Substitutions in a nanobody against a DUF2283 protein

The target is a DUF2283 domain-containing protein from Thermoprotei.

Target sequence: MVKRVYYDYESDILYIFLKEGSVEDTIEANEDVFIELGENGEVIGIEIWEASKNILEPISKTIAQKIKESIAVK

Starting nanobody: QGQLVESGGGLVQPGGSLRLSCADAGDGFSSSYMAWYRQAPGKERELVARILPSGIIRYADFVKGRFTISRDNAKSTLYLQMNSLKPEDTAMYYCARIDITYPILTYWGQGTRVTVSA

A model of the two together, with the target as the first chain:
Amino acid sequence: MVKRVYYDYESDILYIFLKEGSVEDTIEANEDVFIELGENGEVIGIEIWEASKNILEPISKTIAQKIKESIAVK
Amino acid sequence: QGQLVESGGGLVQPGGSLRLSCADAGDGFSSSYMAWYRQAPGKERELVARILPSGIIRYADFVKGRFTISRDNAKSTLYLQMNSLKPEDTAMYYCARIDITYPILTYWGQGTRVTVSA
């Protein structure tokens, strides 16, 4: 089944569709991450609010730090 | 579309207060995620505050206790009480309704302008 990732740039929400189906429940994994569950408890999708801050910035910082460490002379 | 109408913006001095309102004429207000976003000239739109149907609230870090989001399900109205306003709060403030469906449906108001200047 084709996985779909949806990013709404105006709201800065990233949604990851894992399975088609009706959402019956929503679990707050943390203040910006929600897990959507179907009727049988299966994961329908994941929504990430403030995706630029919660995904792009941490990844960029990690990459920059790894580059600095790999070229450091000491 | 055009179902969200913001009001309450205006010109205010630093340290002042404003109360924004967002009336939702659509169905299902009580079960929707509601949020306030803002956009200053030359900047990207950013989350100010979010309130879930459950009542769980999140504020952006820059709010620092100065704003309070609330909703009145009986009136289908979202509010933002803004206190201790600063010049950097100057922006167009947008009400957003987010229905978590497939696909995600986001509805925006036209915005209300807030200007904070000495």

All structures and binding changes here are computed predictions, unconfirmed by measurement.

Round 1 takes the starting nanobody as the baseline and makes R50V and L52E in CDR2. Arg50 forms a salt bridge with target Asp32, hydrogen-bonds to the Glu31 backbone and lies against Phe34 and Trp49, while Leu52 also touches target Phe34. Relative to the baseline, the pair is predicted to disfavor complex formation. No reliable bound structure emerges, so the cause is uncertain.

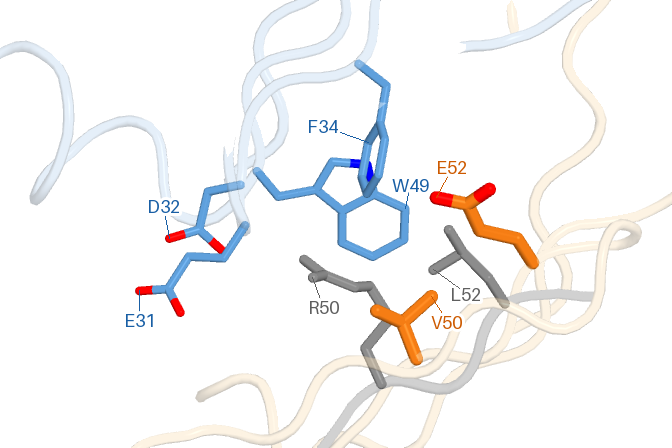
R50V and L52E near target Asp32, Phe34 and Trp49, with old side chains gray, new ones orange and target residues blue. Only one of the repeated predictions is pictured each time, with dashes for its possible hydrogen bonds; the description keeps to bonds found in a majority of the models.

Round 2 combines R58N with I104D. Arg58 pairs with target Glu31, Asp32 and Glu50, and Ile104 in CDR3 rests on target Tyr6 and Tyr15. Predicted binding is weaker than the baseline's. The variant cannot be placed confidently, but removing positive charge and adding an acid may suit this acidic surface poorly.

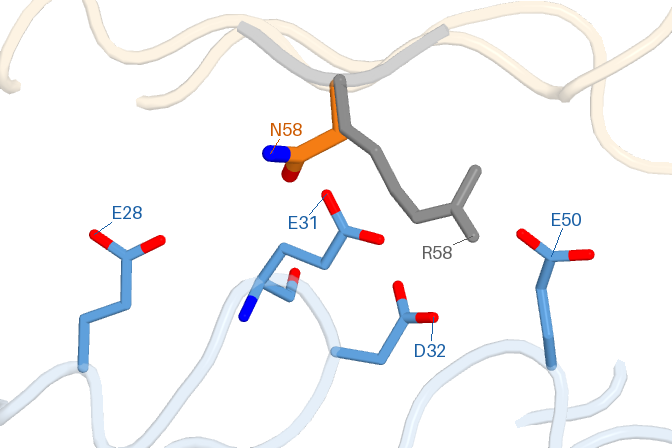
R58N overlaid on the baseline pose, near target Glu31, Asp32 and Glu50.

Round 3 makes Y33I, T101L and I104N. Tyr33 in CDR1 hydrogen-bonds to target Glu47 and touches Trp49, Thr101 grazes target Phe17, and Ile104 meets target Tyr6 and Tyr15. This nanobody roughly matches the baseline in modelled binding and is set aside. Ile33 keeps target Trp49, which binder Ala35 now also touches, while Asn104 has no steady partner. The lost contacts appear dispensable or compensated here.

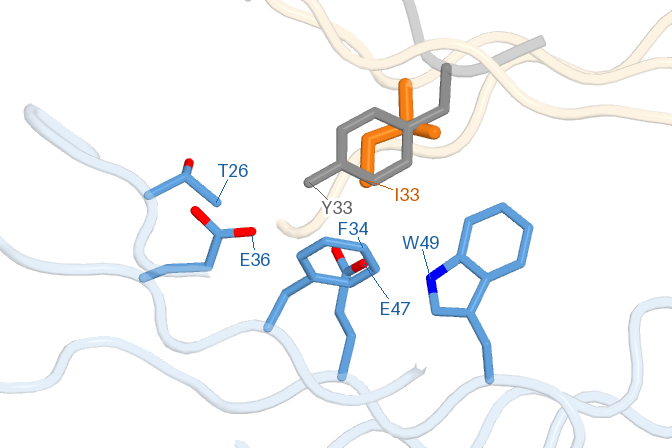
Y33I beside target Glu47 and Trp49.

Round 4 introduces I98D and Y102H. Ile98 sits against target Ile13 and Trp49, and Tyr102 hydrogen-bonds to target Arg4 and touches Phe17. The predicted consequence is a loss of binding. There is no dependable structure to inspect, though burying a charge at position 98 would plausibly be costly.

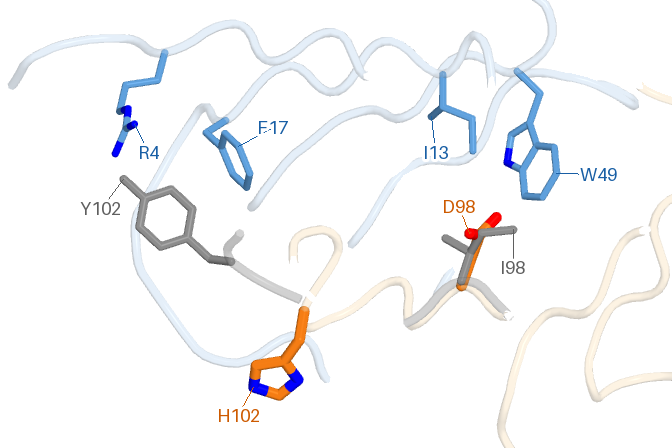
I98D and Y102H overlaid on the baseline pose, near target Arg4, Ile13, Phe17 and Trp49.

Round 5 pairs A35L with R58H. Ala35 just reaches target Trp49, and Arg58 bridges to target Glu31, Asp32 and Glu50. The computed result is weaker binding. With the complex unresolved, crowding at 35 and lost charge at 58 are only possibilities.

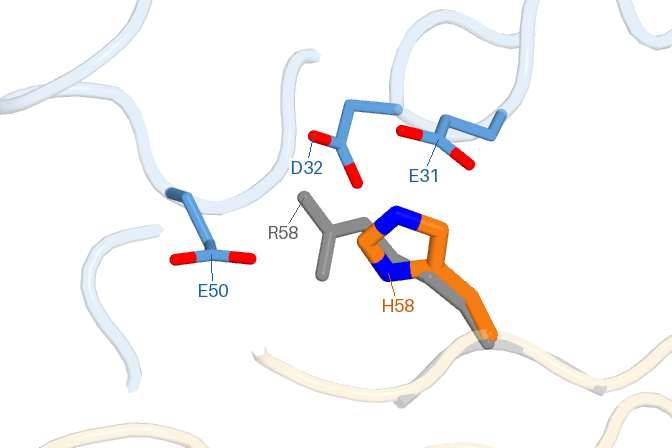
R58H overlaid on the baseline pose, near target Glu31, Asp32 and Glu50.

Round 6 makes R50H and T106Y, replacing the arginine paired with target Asp32 and a threonine hydrogen-bonded to target Asp8. Predicted affinity is compromised. No trustworthy pose shows which substitution is responsible.

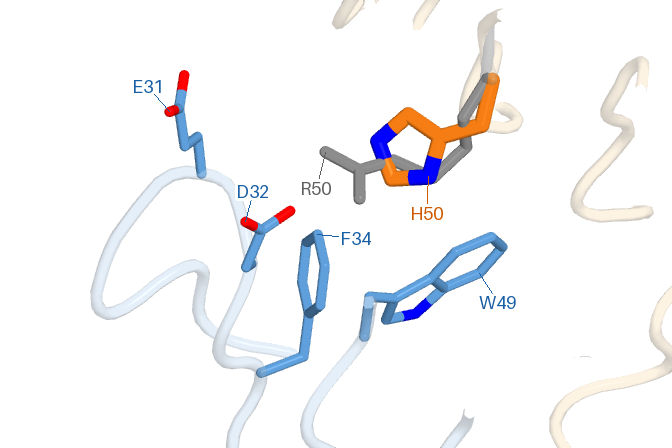
R50H overlaid on the baseline pose, near target Asp32, Phe34 and Trp49.

Round 7 tests I56Y and Y102W. Ile56 touches target Glu28, and Tyr102 engages target Arg4 and Phe17. The prediction leaves complex formation essentially unaffected, so the baseline stays. Tyr56 hydrogen-bonds to target Glu28 and reaches Phe34, while Trp102 adds target Glu20 but loses the hydrogen bond to Arg4. Larger rings can add contacts without a net benefit.

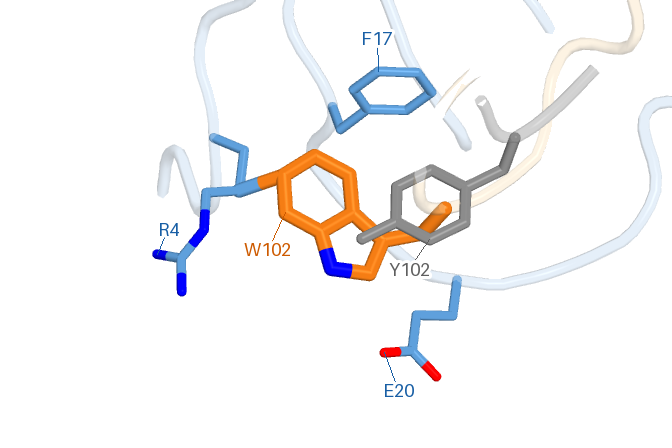
Y102W beside target Arg4, Phe17 and Glu20.

Round 8 brings Y33H, L52V and I104V. Tyr33 contacts target Glu47 and Trp49, Leu52 meets target Phe34, and Ile104 meets target Tyr6 and Tyr15. Modelled binding is about equivalent, and the baseline stands. All these contacts survive, including the hydrogen bond to target Glu47, probably because the replacements offer similar chemistry.

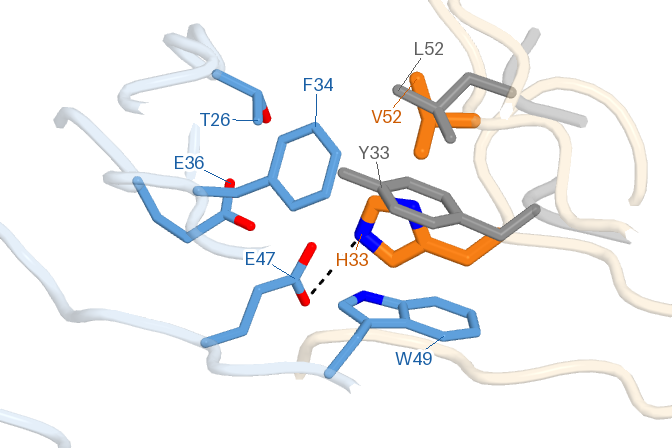
Y33H and L52V near target Phe34, Glu47 and Trp49.

Round 9 applies R58Q and Y102I to the arginine facing the target's acidic cluster and the tyrosine bonded to target Arg4. The variant is predicted to underperform the baseline. Its placement is uncertain, although neutral glutamine could not preserve the salt bridges.

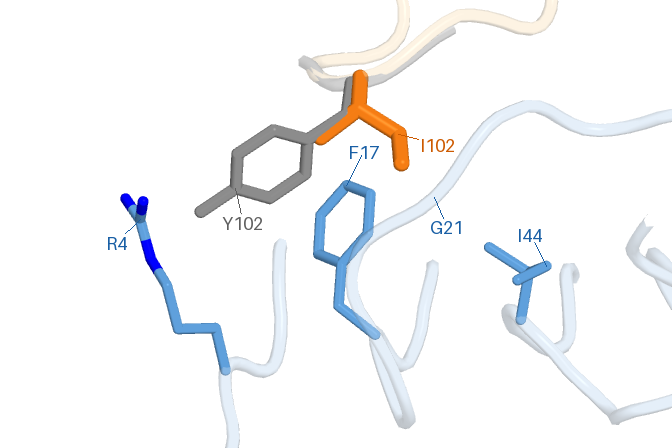
Y102I overlaid on the baseline pose, near target Arg4 and Phe17.

Round 10 joins A35F to I56Y. Ala35 grazes target Trp49, and Ile56 touches target Glu28. The computed effect on binding is a loss. No convincing complex results. Since round 7 tolerates I56Y and round 5 also enlarges Ala35, limited room at 35 is a reasonable suspicion.

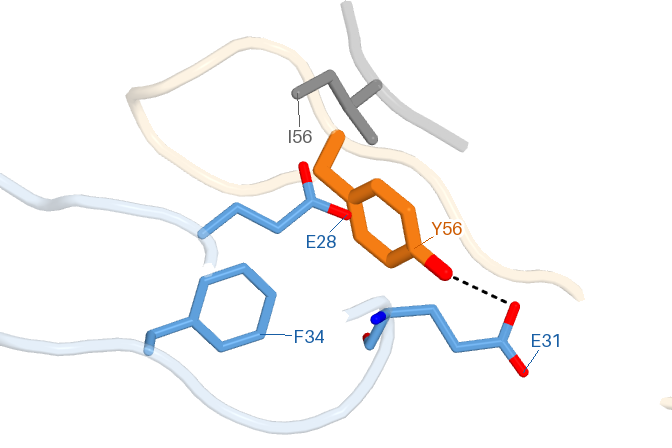
I56Y near target Glu28, Glu31 and Phe34.

Round 11 makes R50Y and T101G. Arg50 spans target Glu31, Asp32, Phe34 and Trp49, while Thr101 brushes target Phe17. Computed binding is far tighter, and this variant becomes the baseline. Tyr50 hydrogen-bonds to target Asp32 and lies against Phe34 and Trp49, and binder Asp61 gains a salt bridge with target Lys53. Tyrosine seems well suited to an aromatic patch with an acidic edge, and glycine may let CDR3 settle, but their contributions are not separated.

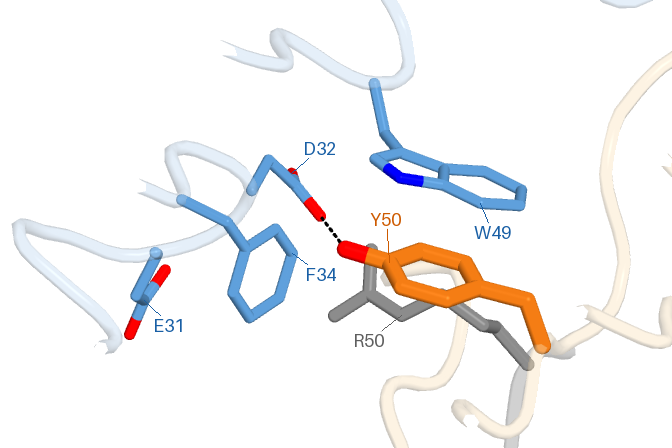
R50Y beside target Asp32, Phe34 and Trp49.

Round 12 combines the reversion Y50R with R58N and I104L. Tyr50 holds the contacts just described, Arg58 pairs with target Glu31 and Asp32, and Ile104 touches target Tyr6, Asp8, Ile13 and Tyr15. Expected affinity is reduced. Arg50 recovers its original contacts, but Asn58 makes no salt bridges and Leu104 retains only target Tyr15. Any of the substitutions could contribute.

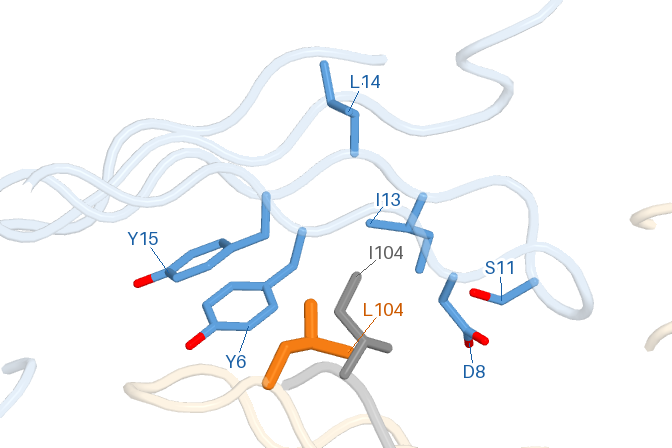
I104L near target Tyr6, Asp8, Ile13 and Tyr15.

Round 13 introduces Y102P and T106V. Tyr102 rests on target Arg4 and Phe17, and Thr106 hydrogen-bonds to target Asp8. The pair is predicted to favor complex formation, and both join the baseline. Pro102 meets target Tyr6 and Phe17, Val106 gives up the hydrogen bond, and binder Glu44 gains one to target Tyr9. Proline may stiffen the loop in a shape that fits the aromatic surface.

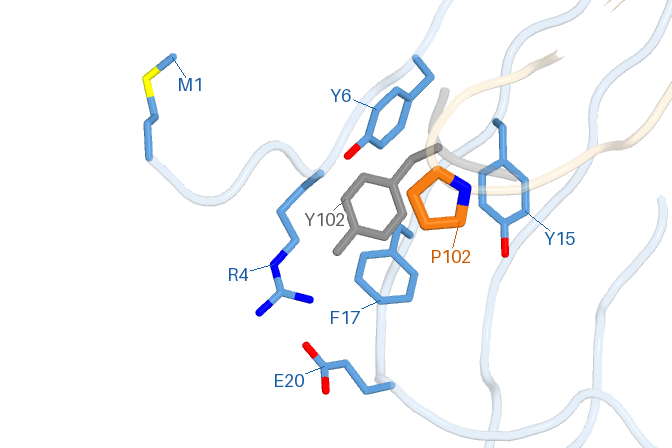
Y102P near target Arg4, Tyr6, Tyr15 and Phe17.

Round 14 tests L52K and P103V, whose original residues touch target Phe34 and Tyr6, respectively. Against the baseline, modelled binding is weaker. Both contacts persist and Lys52 adds a salt bridge to target Glu47, but Pro102 leaves target Tyr6. The bridge may not repay the cost of partly burying lysine or loosening the loop.

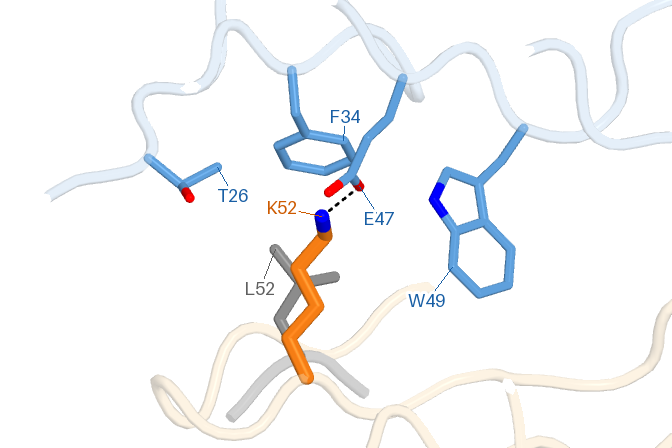
L52K near target Phe34, Glu47 and Trp49.

Round 15 makes Y33S and G101Y. Tyr33 bonds to target Glu47 and touches Trp49, while Gly101 skims target Tyr15. This nanobody falls short of the baseline in predicted binding. Ser33 keeps only target Trp49, Tyr101 finds little to touch, and binder Ile100 and Ile104 lose target Trp49 and Tyr7, respectively. Replacing the glycine may disturb its CDR3 neighbors.

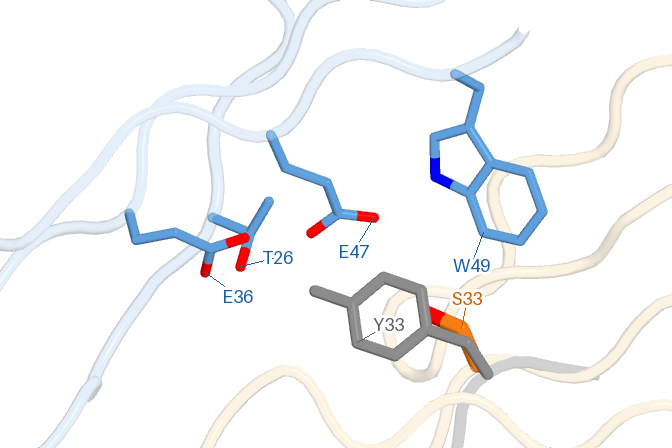
Y33S beside target Glu47 and Trp49.

Round 16 combines Y33S with S54N and D99E. Tyr33 engages target Glu47 and Trp49, whereas Ser54 and Asp99 have no stable target partners. The predicted consequence is a gain, and all three enter the baseline. Asn54 hydrogen-bonds to the backbone of target Thr26, Ser33 and Leu52 both touch target Trp49, and Glu99 remains unengaged. The new bond may help, and the contrast with round 15 casts suspicion on G101Y there.

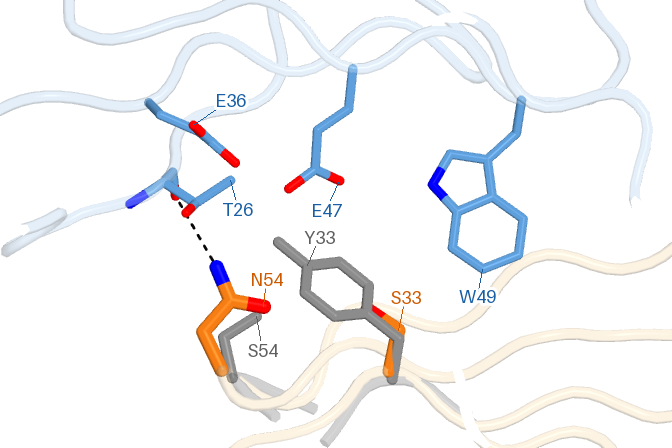
Y33S and S54N near target Thr26, Glu47 and Trp49.

Round 17 applies Y50K and L52D. Both original residues cover target Phe34 and Trp49, and Tyr50 also bonds to target Asp32. Computed binding is far weaker. Lys50 still touches the rings but loses the hydrogen bond, Asp52 disengages, and Asn54 loses its bond to target Thr26. As in rounds 1 and 14, charge at 52 seems a poor fit for this aromatic patch.

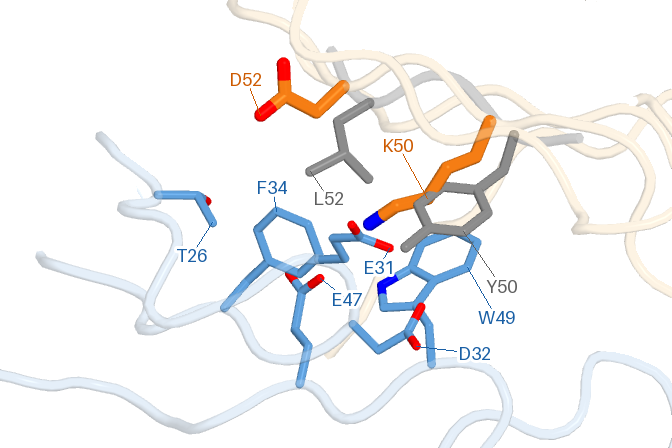
Y50K and L52D near target Thr26, Asp32, Phe34 and Trp49.

Round 18 makes S33V, I100N and G101I. Ser33 touches target Trp49, Ile100 nestles among target Ile13, Tyr15, Glu47 and Trp49, and Gly101 brushes target Tyr6 and Tyr15. Predicted affinity is severely compromised. Asn100 hydrogen-bonds to target Glu36 but keeps only Tyr15 of its former partners, Val33 stays on target Trp49, and Ile101 makes no lasting contact. Lost hydrophobic packing and loss of the glycine are both plausible causes.

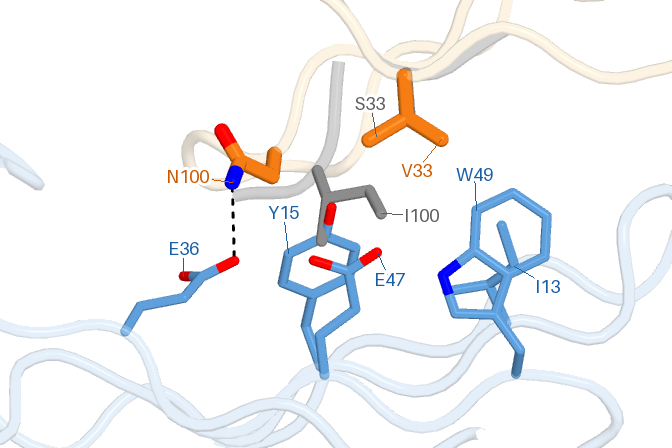
I100N and S33V near target Ile13, Tyr15, Glu36 and Trp49.

The best design is the round 16 baseline, carrying Y33S, R50Y, S54N, D99E, T101G, Y102P and T106V. It is predicted to bind far better than the start, with moderate confidence in its modelled interface.

Final nanobody: QGQLVESGGGLVQPGGSLRLSCADAGDGFSSSSMAWYRQAPGKERELVAYILPNGIIRYADFVKGRFTISRDNAKSTLYLQMNSLKPEDTAMYYCARIEIGPPILVYWGQGTRVTVSA

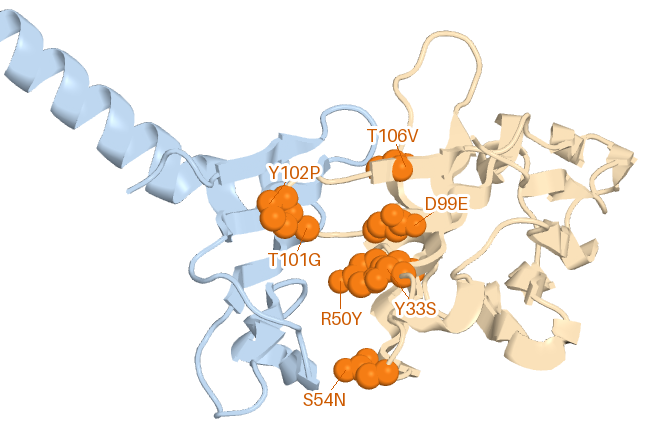
The final complex, with the target pale blue, the binder pale orange and substituted side chains as orange spheres.

The predictions favor a binder that covers the target's aromatic and hydrophobic strands. In CDR2, this means tyrosine at 50 and an aliphatic residue at 52 over target Phe34 and Trp49. In CDR3, Ile98, Ile100, Pro102, Pro103 and Ile104 together cover target Tyr6, Ile13, Tyr15, Phe17 and Trp49, with glycine preferred at 101. Polar contacts border this core: binder Tyr37, Tyr50, Asn54, Asp61 and Trp108 meet target Ser11, Asp32, Thr26, Lys53 and Glu10, respectively. Binder position 33 accepts varied side chains.

The predictions disfavor charge at binder position 52, polar replacements at 98 or 100, and bulk at 35 or in place of Gly101. Every variant replacing Arg58 also fares worse, although that residue is not among the final contacts. Because substitutions are always tested in groups, each of these preferences is an inference. Together they favor preserving hydrophobic packing over trading it for a new hydrogen bond or salt bridge.